Mutating a nanobody against a Corallincola STAS/SEC14 domain-containing protein

The target is a STAS/SEC14 domain-containing protein from Corallincola, possibly just one domain of it: MREHGEFSLTRQGRLLRFRVKGALNLQTVQHSFDAFKQLVAQLGGQTWCCVSDIREWELFTPECLVLAQEINLWCHANGLTHEAVIVSHALMESISKKARPEEHLVATRYFTNEFDANAWLAEANCACSDQTECCAVGG

The starting nanobody (VHH) is: QVQLQESGGGLVQPGGSLRLSCAASGSVSSILRMGWYRQPPGKQREWVATITSKGRTYYADSVKGRFAISRDNAKNTVYLQMNDLKPEDTAVYYCNAVTDRGASWGQGTQVTVSS

In silico complex, binder last:
């Protein structure tokens, strides 16, 4: 019996929260992509931020890496501005950087805990509703 | 904080050209990237082009080969040269700047390509 891993993705205003656990296979990574597309569509073209908690991501196959790179490029083109990535150690940070474009289109920071990640995103006005100045919206 | 001011929009015939400008002021040294988005009538805002602080450029497939983004660092200004304009390029064009502490948007400039 093969483990497929798990993810969760939720949206609160312009902030998306992504968490993964275990050894995700390609099908599960693709399901996460579909989930991102659905939640981002709810934003109506607004920019958004993401906290990605990958401390419990155990396995990374080459085809999953390719798909992760595609997802990151899509996110950049579809309004992502700030991403906080929560990692357990420096090796995981290095692997996560390989899944992202060489030249960053998104302000990406790495953290070891959720508190510091949330604090940084709040400074970037990511923790506010779409209707306030602290969550500034163009136009 | 970064403030952005767009200019250069207007009415143009299909096949024509326009050059948009976006002047940045304030904490400009903190800018990681600048770019252009557009919102066609009745549609969601969509990404058009990006230029990074290191000068790399990226384009949406729909404008590749027709639009060119560039930057004048001395003036803290980003340009969008739009050539071979089509009616589907009609939109409000917004300048965007991303810093480590937040994102800034201009007020937008209207581009209308009449058929």
């Amino acid at each position: 019996m093969r483990e497929h891993g798990e993810f969760s993705l939720t949206r609160q205003g312009r902030l998306l929260r992504f968490r993964v656990k275990g050894a995700l296979n390609l099908q599960t990574v693709q399901h996460s992509f579909d989930a991102f597309k659905q939640l981002v569509a709810q934003l109506g073209g607004q920019t958004w931020c993401c906290v990605s908690d990958i401390r419990e991501w155990e396995l990374f196959t080459p085809e999953c890496l390719v798909l992760a790179q595609e997802i990151n490029l899509w996110c950049h083109a579809n309004g992502l501005t700030h991403e906080a990535v929560i990692v357990s150690h420096a090796l995981m940070e290095s692997i996560s950087k390989k899944a992202r474009p060489e030249e960053h289109l998104v302000a990406t920071r790495y953290f070891t805990n959720e508190f510091d990640a949330n604090a940084w995103l709040a400074e970037a006005n990511c923790a506010c509703s779409d209707q306030t100045e602290c969550c500034a919206v163009g136009g | 904080q970064v403030q952005l001011q767009e200019s250069g929009g207007g009415l143009v015939q299909p096949g024509g050209s326009l050059r948009l400008s976006c002047a940045a002021s304030g904490s400009v040294s903190s800018i990681l990237r600048m770019g252009w988005y557009r919102q066609p009538p009745g549609k969601q805002r969509e990404w058009v082009a990006t230029i990074t602080s290191k000068g790399r450029t990226y384009y949406a497939d729909s404008v590749k080969g027709r639009f060119a983004i560039s930057r004048d660092n001395a003036k803290n200004t980003v340009y969008l040269q739009m050539n071979d304009l089509k009616p589907e390029d009609t939109a409000v064009y917004y300048c965007n700047a991303v810093t480590d502490r937040g994102a800034s948007w201009g007020q937008g400039t209207q581009v209308t390509v009449s058929s």

All structures and outcomes here are computed, not measured, with effects on binding predicted from scores of modelled interfaces. Numbering is sequential along each chain and follows no antibody scheme.

The nanobody's CDR3 sits against target Thr81, His82, Arg109 and Glu123. CDR1 meets target Leu80, Leu105 and Ala107, while CDR2 reaches the target loop carrying Glu102 and Leu105. Framework residues Gln44, Trp47 and Trp105 rest on target Gly44, Ala77 and Thr47, respectively. This design is the current lead until a variant beats it.

1. Arg56→Thr/Asp100→His/Arg101→Gln replaces one CDR2 and two CDR3 residues that form salt bridges with target Glu102, Arg109 and Glu123, respectively. The variant is inferior by the score and cannot be placed reliably. Losing complementary charges is a plausible cause, though the individual effects are not separated here.

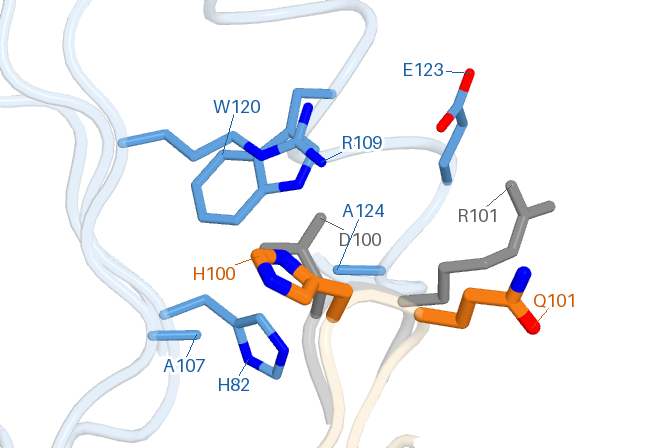
Asp100→His/Arg101→Gln is overlaid on the earlier pose, with old side chains gray, new ones orange, and target residues, including Arg109 and Glu123, blue. These views use one predicted model apiece and draw its polar contacts as dashes; the text goes by what most predictions agree on, which may be fewer bonds.

2. In Leu32→Gly/Arg101→Thr/Ala103→Thr, the outgoing CDR1 leucine rests on target Ala107, the arginine pairs with target Glu123, and the CDR3 alanine grazes target His82. By the score, this is inferior to the current lead. No dependable pose emerges, but losing both a hydrophobic contact and a charge pair could account for it.

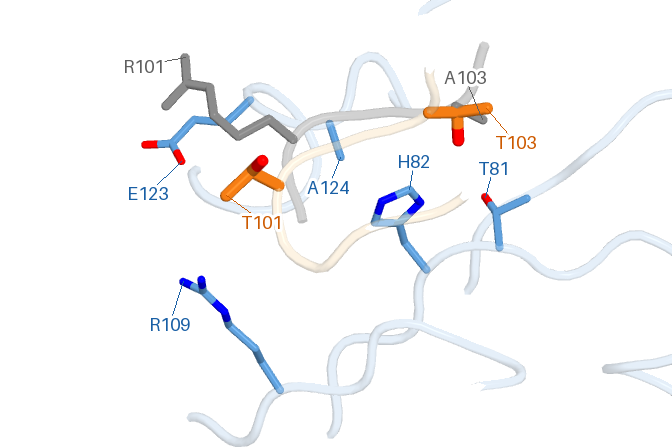
Arg101→Thr/Ala103→Thr is shown near target His82, Arg109 and Glu123.

3. Arg56→Gly/Thr99→Pro/Gly102→Leu changes the partner of target Glu102, a CDR3 threonine whose backbone hydrogen-bonds to target His82, and a glycine skimming target His82 and Ala124. The combination scores as inferior, with an uncertain pose. Besides the missing charge, proline and leucine may restrict the shapes CDR3 can adopt.

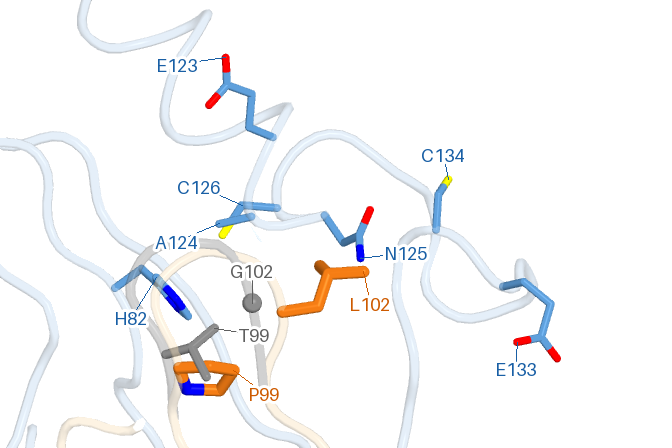
Thr99→Pro/Gly102→Leu is overlaid on the earlier pose beside target His82, Glu123 and Ala124.

4. Arg101→Gln alone neutralizes the CDR3 side chain paired with Glu123 on a target helix. It is inferior by the score and has no trustworthy placement. Glutamine probably gives up the salt bridge without offering enough in return.

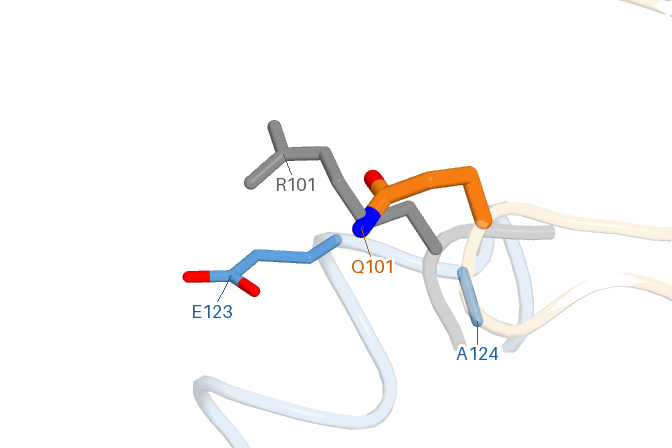
Arg101→Gln appears with target Glu123 and Ala124.

5. Thr52→Tyr/Val98→Met/Thr99→Tyr enlarges three residues. Thr52 in CDR2 brushes target His104 and Leu105, Val98 in CDR3 lies on target Thr81, and the Thr99 backbone bonds to target His82. The score rates the variant inferior. Crowding is a reasonable guess, but there is no reliable pose to check it against.

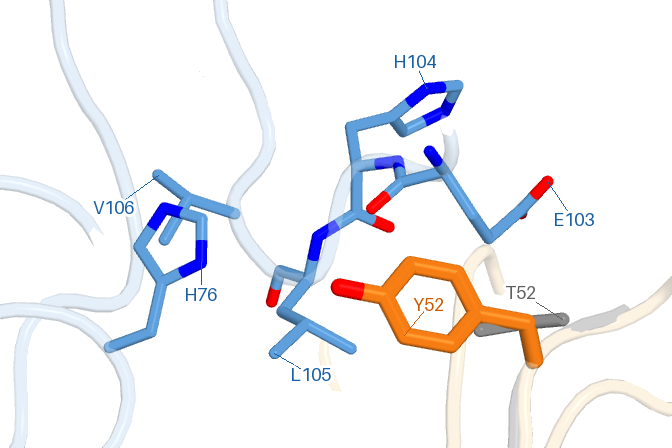
Thr52→Tyr is overlaid on the earlier pose near target His104 and Leu105.

6. Tyr58→Trp/Val98→Ile/Ala103→Ile adds hydrophobic bulk where CDR2 meets target Leu105 and where CDR3 meets target Thr81 and, faintly, His82. The result is inferior by the score. Its placement is unresolved, so contacts cannot show which of the larger side chains, if any, fits poorly.

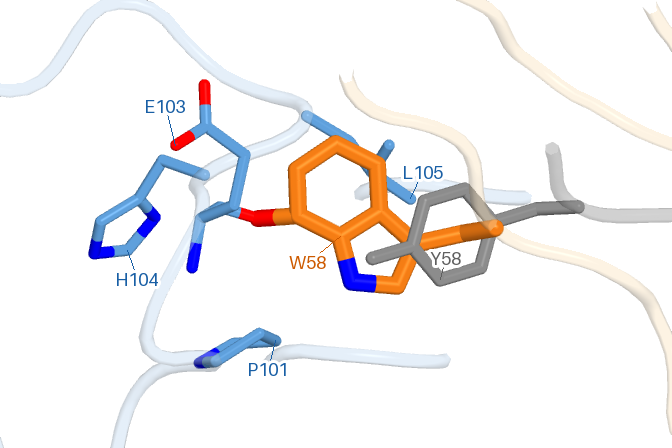
Tyr58→Trp is drawn with target Pro101, His104 and Leu105.

7. Arg101→Trp puts an aromatic ring where the salt bridge to target Glu123 forms. This variant is far superior by the score and becomes the current lead. Trp101 lies against that glutamate, and binder Leu32 and Ser53 gain packing and a hydrogen bond, respectively, with target His104. Taken with the glutamine result, this suggests that a broad ring against the helix can more than repay the lost charge.

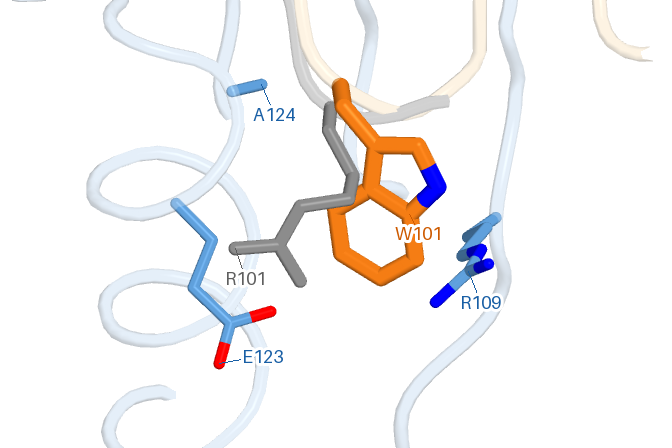
Arg101→Trp is shown with target Arg109, Glu123 and Ala124.

8. Tyr58→Asp removes a CDR2 ring that contacts target Glu102 and Leu105 and hydrogen-bonds to the former. Against the current lead, it scores as inferior. Asp58 only grazes target His76, while binder Arg56 loses its salt bridge to target Glu102 and settles on Leu105. Lost packing and repulsion between the acids may both contribute.

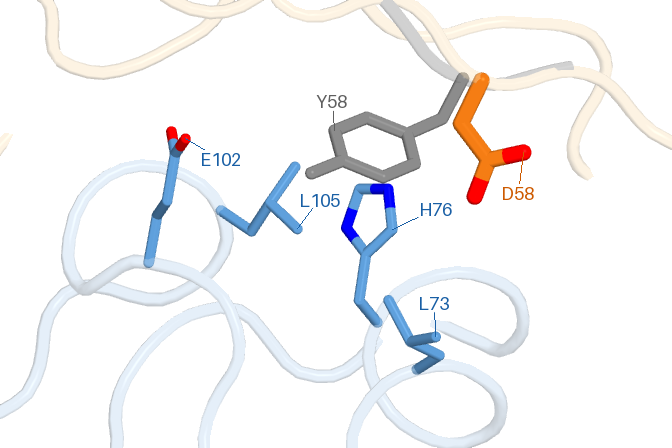
Tyr58→Asp appears with target His76, Glu102 and Leu105.

9. Arg33→Glu reverses a CDR1 charge. The arginine lies against target His76 and Leu105, hydrogen-bonding to that histidine and to the target backbone at Leu80 and Leu105. The mutant is far inferior by the score and lacks a credible pose. Glutamate cannot donate hydrogen bonds to backbone carbonyls, which is a likely reason.

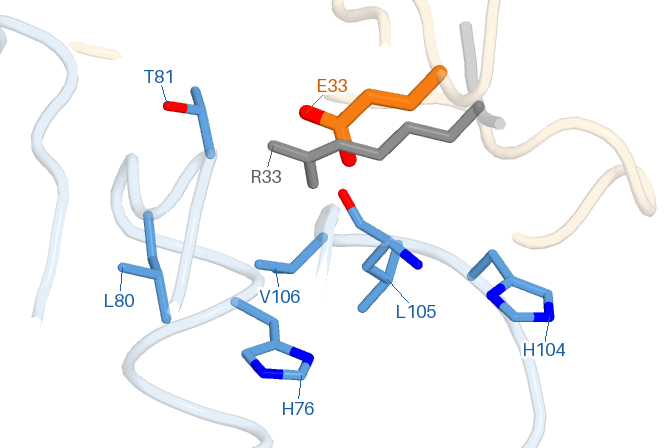
Arg33→Glu is shown among target His76, Leu80 and Leu105.

10. Lys54→His changes a CDR2 residue in only marginal contact with target Glu103 and His104. The score finds it far superior, so it joins Trp101 in the current lead. His54 nestles against target His104. Contact between the rings may help, although that is a small change for so large a gain.

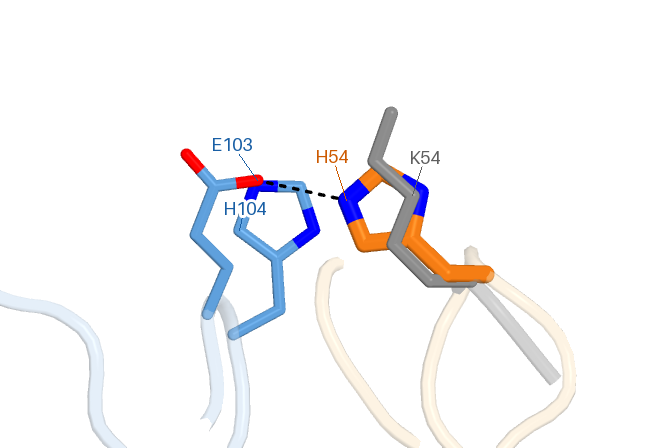
Lys54→His is drawn beside target Glu103 and His104.

11. Asp100→Glu/Gly102→Ser/Ala103→Asn alters CDR3. Asp100 pairs with target Arg109 and bonds through its backbone to target Trp120, while the Gly102 backbone bonds to target His82, which Ala103 skims. The variant is superior by the score, and all three mutations carry forward. The Glu100 backbone bonds to target His82 and Trp120, the salt bridge disappears, Ser102 makes only light contact, and Asn103 hydrogen-bonds to target Thr47. The rearranged bonds may suit this surface, but no single mutation can take the credit.

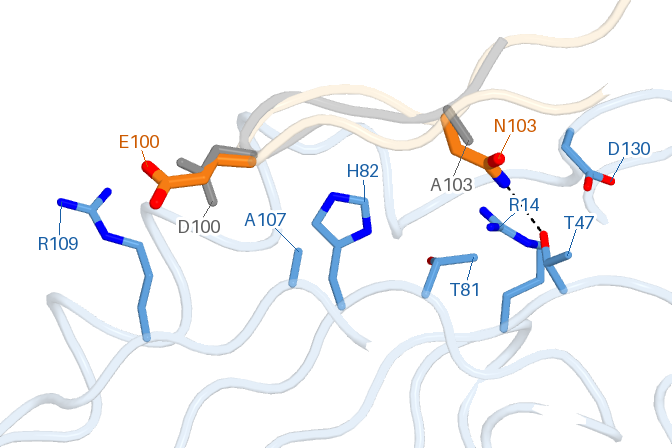
Asp100→Glu/Ala103→Asn is shown with target Thr47, His82 and Arg109.

12. His54→Lys restores the original residue where histidine now touches and hydrogen-bonds to target Glu103 and His104. The score is essentially unchanged, and the current lead keeps His54. Lys54 forms a salt bridge with target Glu103, while binder Arg33 loses its bond to target His76. The new charge pair may compensate, so histidine's earlier advantage seems to depend on context.

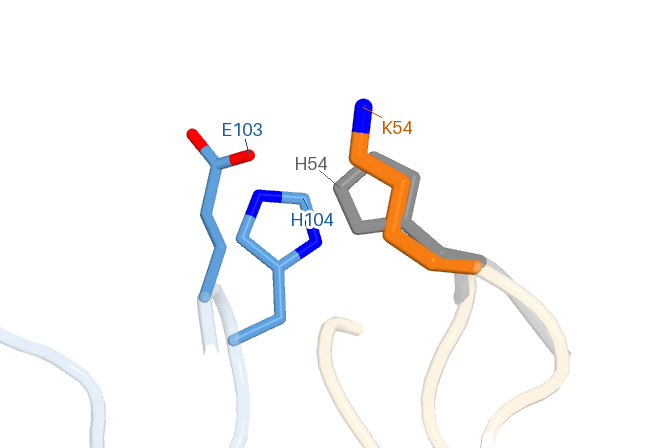
His54→Lys appears beside target Glu103 and His104.

13. Arg33→Ile substitutes a hydrophobic residue for the arginine bonded to target His76 and the target backbone at Leu80 and Leu105. By the score it is far inferior. Ile33 touches target His104, Leu105 and Val106, but binder Thr52 loses its packing and His54 its bond to target Glu103. As with glutamate, the missing hydrogen-bond donors probably matter.

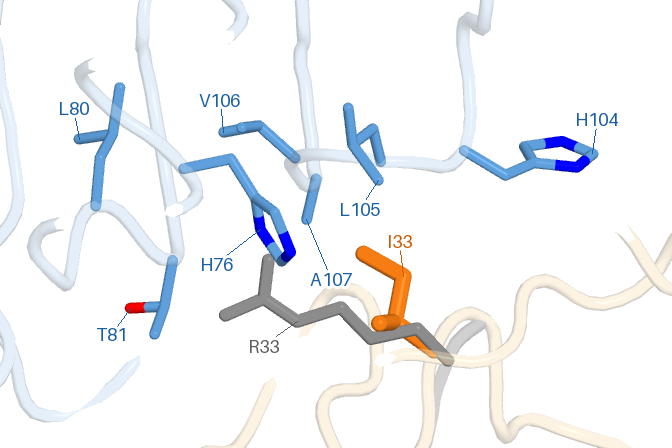
Arg33→Ile is drawn with target His76, Leu80, Leu105 and Val106.

14. Asn103→Ser shortens the CDR3 residue bonded to Thr47 in a target loop. This one scores as inferior. Ser103 rests on target Thr81 instead, and the bonds from binder Arg33 to target His76 and binder His54 to target Glu103 are lost. Serine may be too short to reach asparagine's partner.

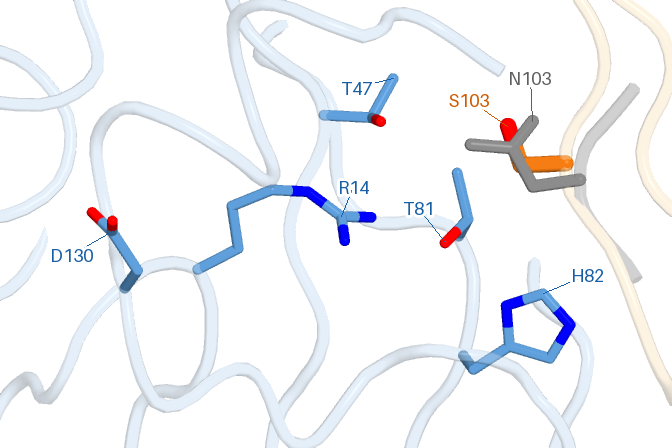
Asn103→Ser is shown near target Thr47 and Thr81.

15. Glu100→Val changes the residue whose backbone bonds to target His82 and Trp120. The variant is far inferior by the score. The nanobody adopts another pose, with the Val100 backbone bonded to target Thr47. The old backbone contacts do not directly explain a side-chain preference, though branched valine may favor a different loop shape.

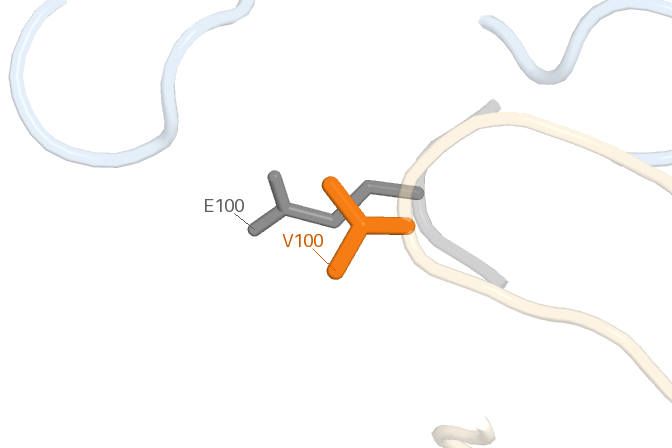
Glu100→Val is shown with the old binder overlaid on the new pose and no target residue near enough to draw.

16. Asn103→Leu swaps the amide bonded to target Thr47 for a nonpolar group of similar size. It scores as far inferior to the current lead. The pose changes, with Leu103 touching target Asn78 and forming a backbone-to-backbone bond with target Gly45. Together with serine, this suggests the position needs both reach and polarity.

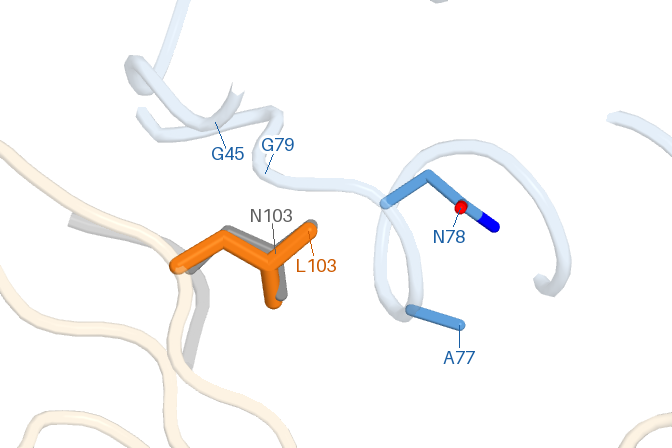
Asn103→Leu appears near target Gly45 and Asn78, with the old binder overlaid on the new pose.

The best design overall is variant 11, carrying Lys54→His/Asp100→Glu/Arg101→Trp/Gly102→Ser/Ala103→Asn. It is far superior to the start by the score, and its interface is predicted with confidence.

Its sequence is: QVQLQESGGGLVQPGGSLRLSCAASGSVSSILRMGWYRQPPGKQREWVATITSHGRTYYADSVKGRFAISRDNAKNTVYLQMNDLKPEDTAVYYCNAVTEWSNSWGQGTQVTVSS

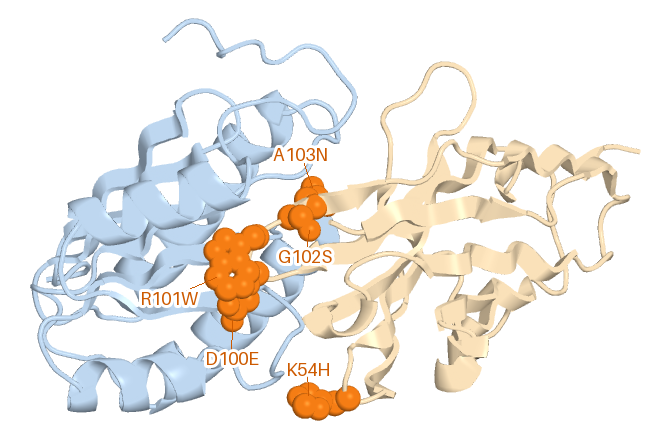
The final complex shows the target in pale blue, the binder in pale orange and the mutated side chains as orange spheres.

For this target, the predictions favor a long hydrogen-bond donor, arginine, at binder position 33, reaching target His76 and the nearby backbone. In CDR3 they favor a large aromatic at 101 against target Arg109, Trp120 and Glu123, asparagine at 103 for target Thr47, and glutamate over valine at 100. In CDR2 they favor Tyr58 against target Glu102 and Leu105, while position 54 accepts histidine or lysine in the final background.

They disfavor acidic or aliphatic replacements for binder Arg33, aspartate at 58, glutamine at 101, and serine or leucine at 103. Removing Arg56 or enlarging Val98 also looks unpromising, though those changes appear only in combinations.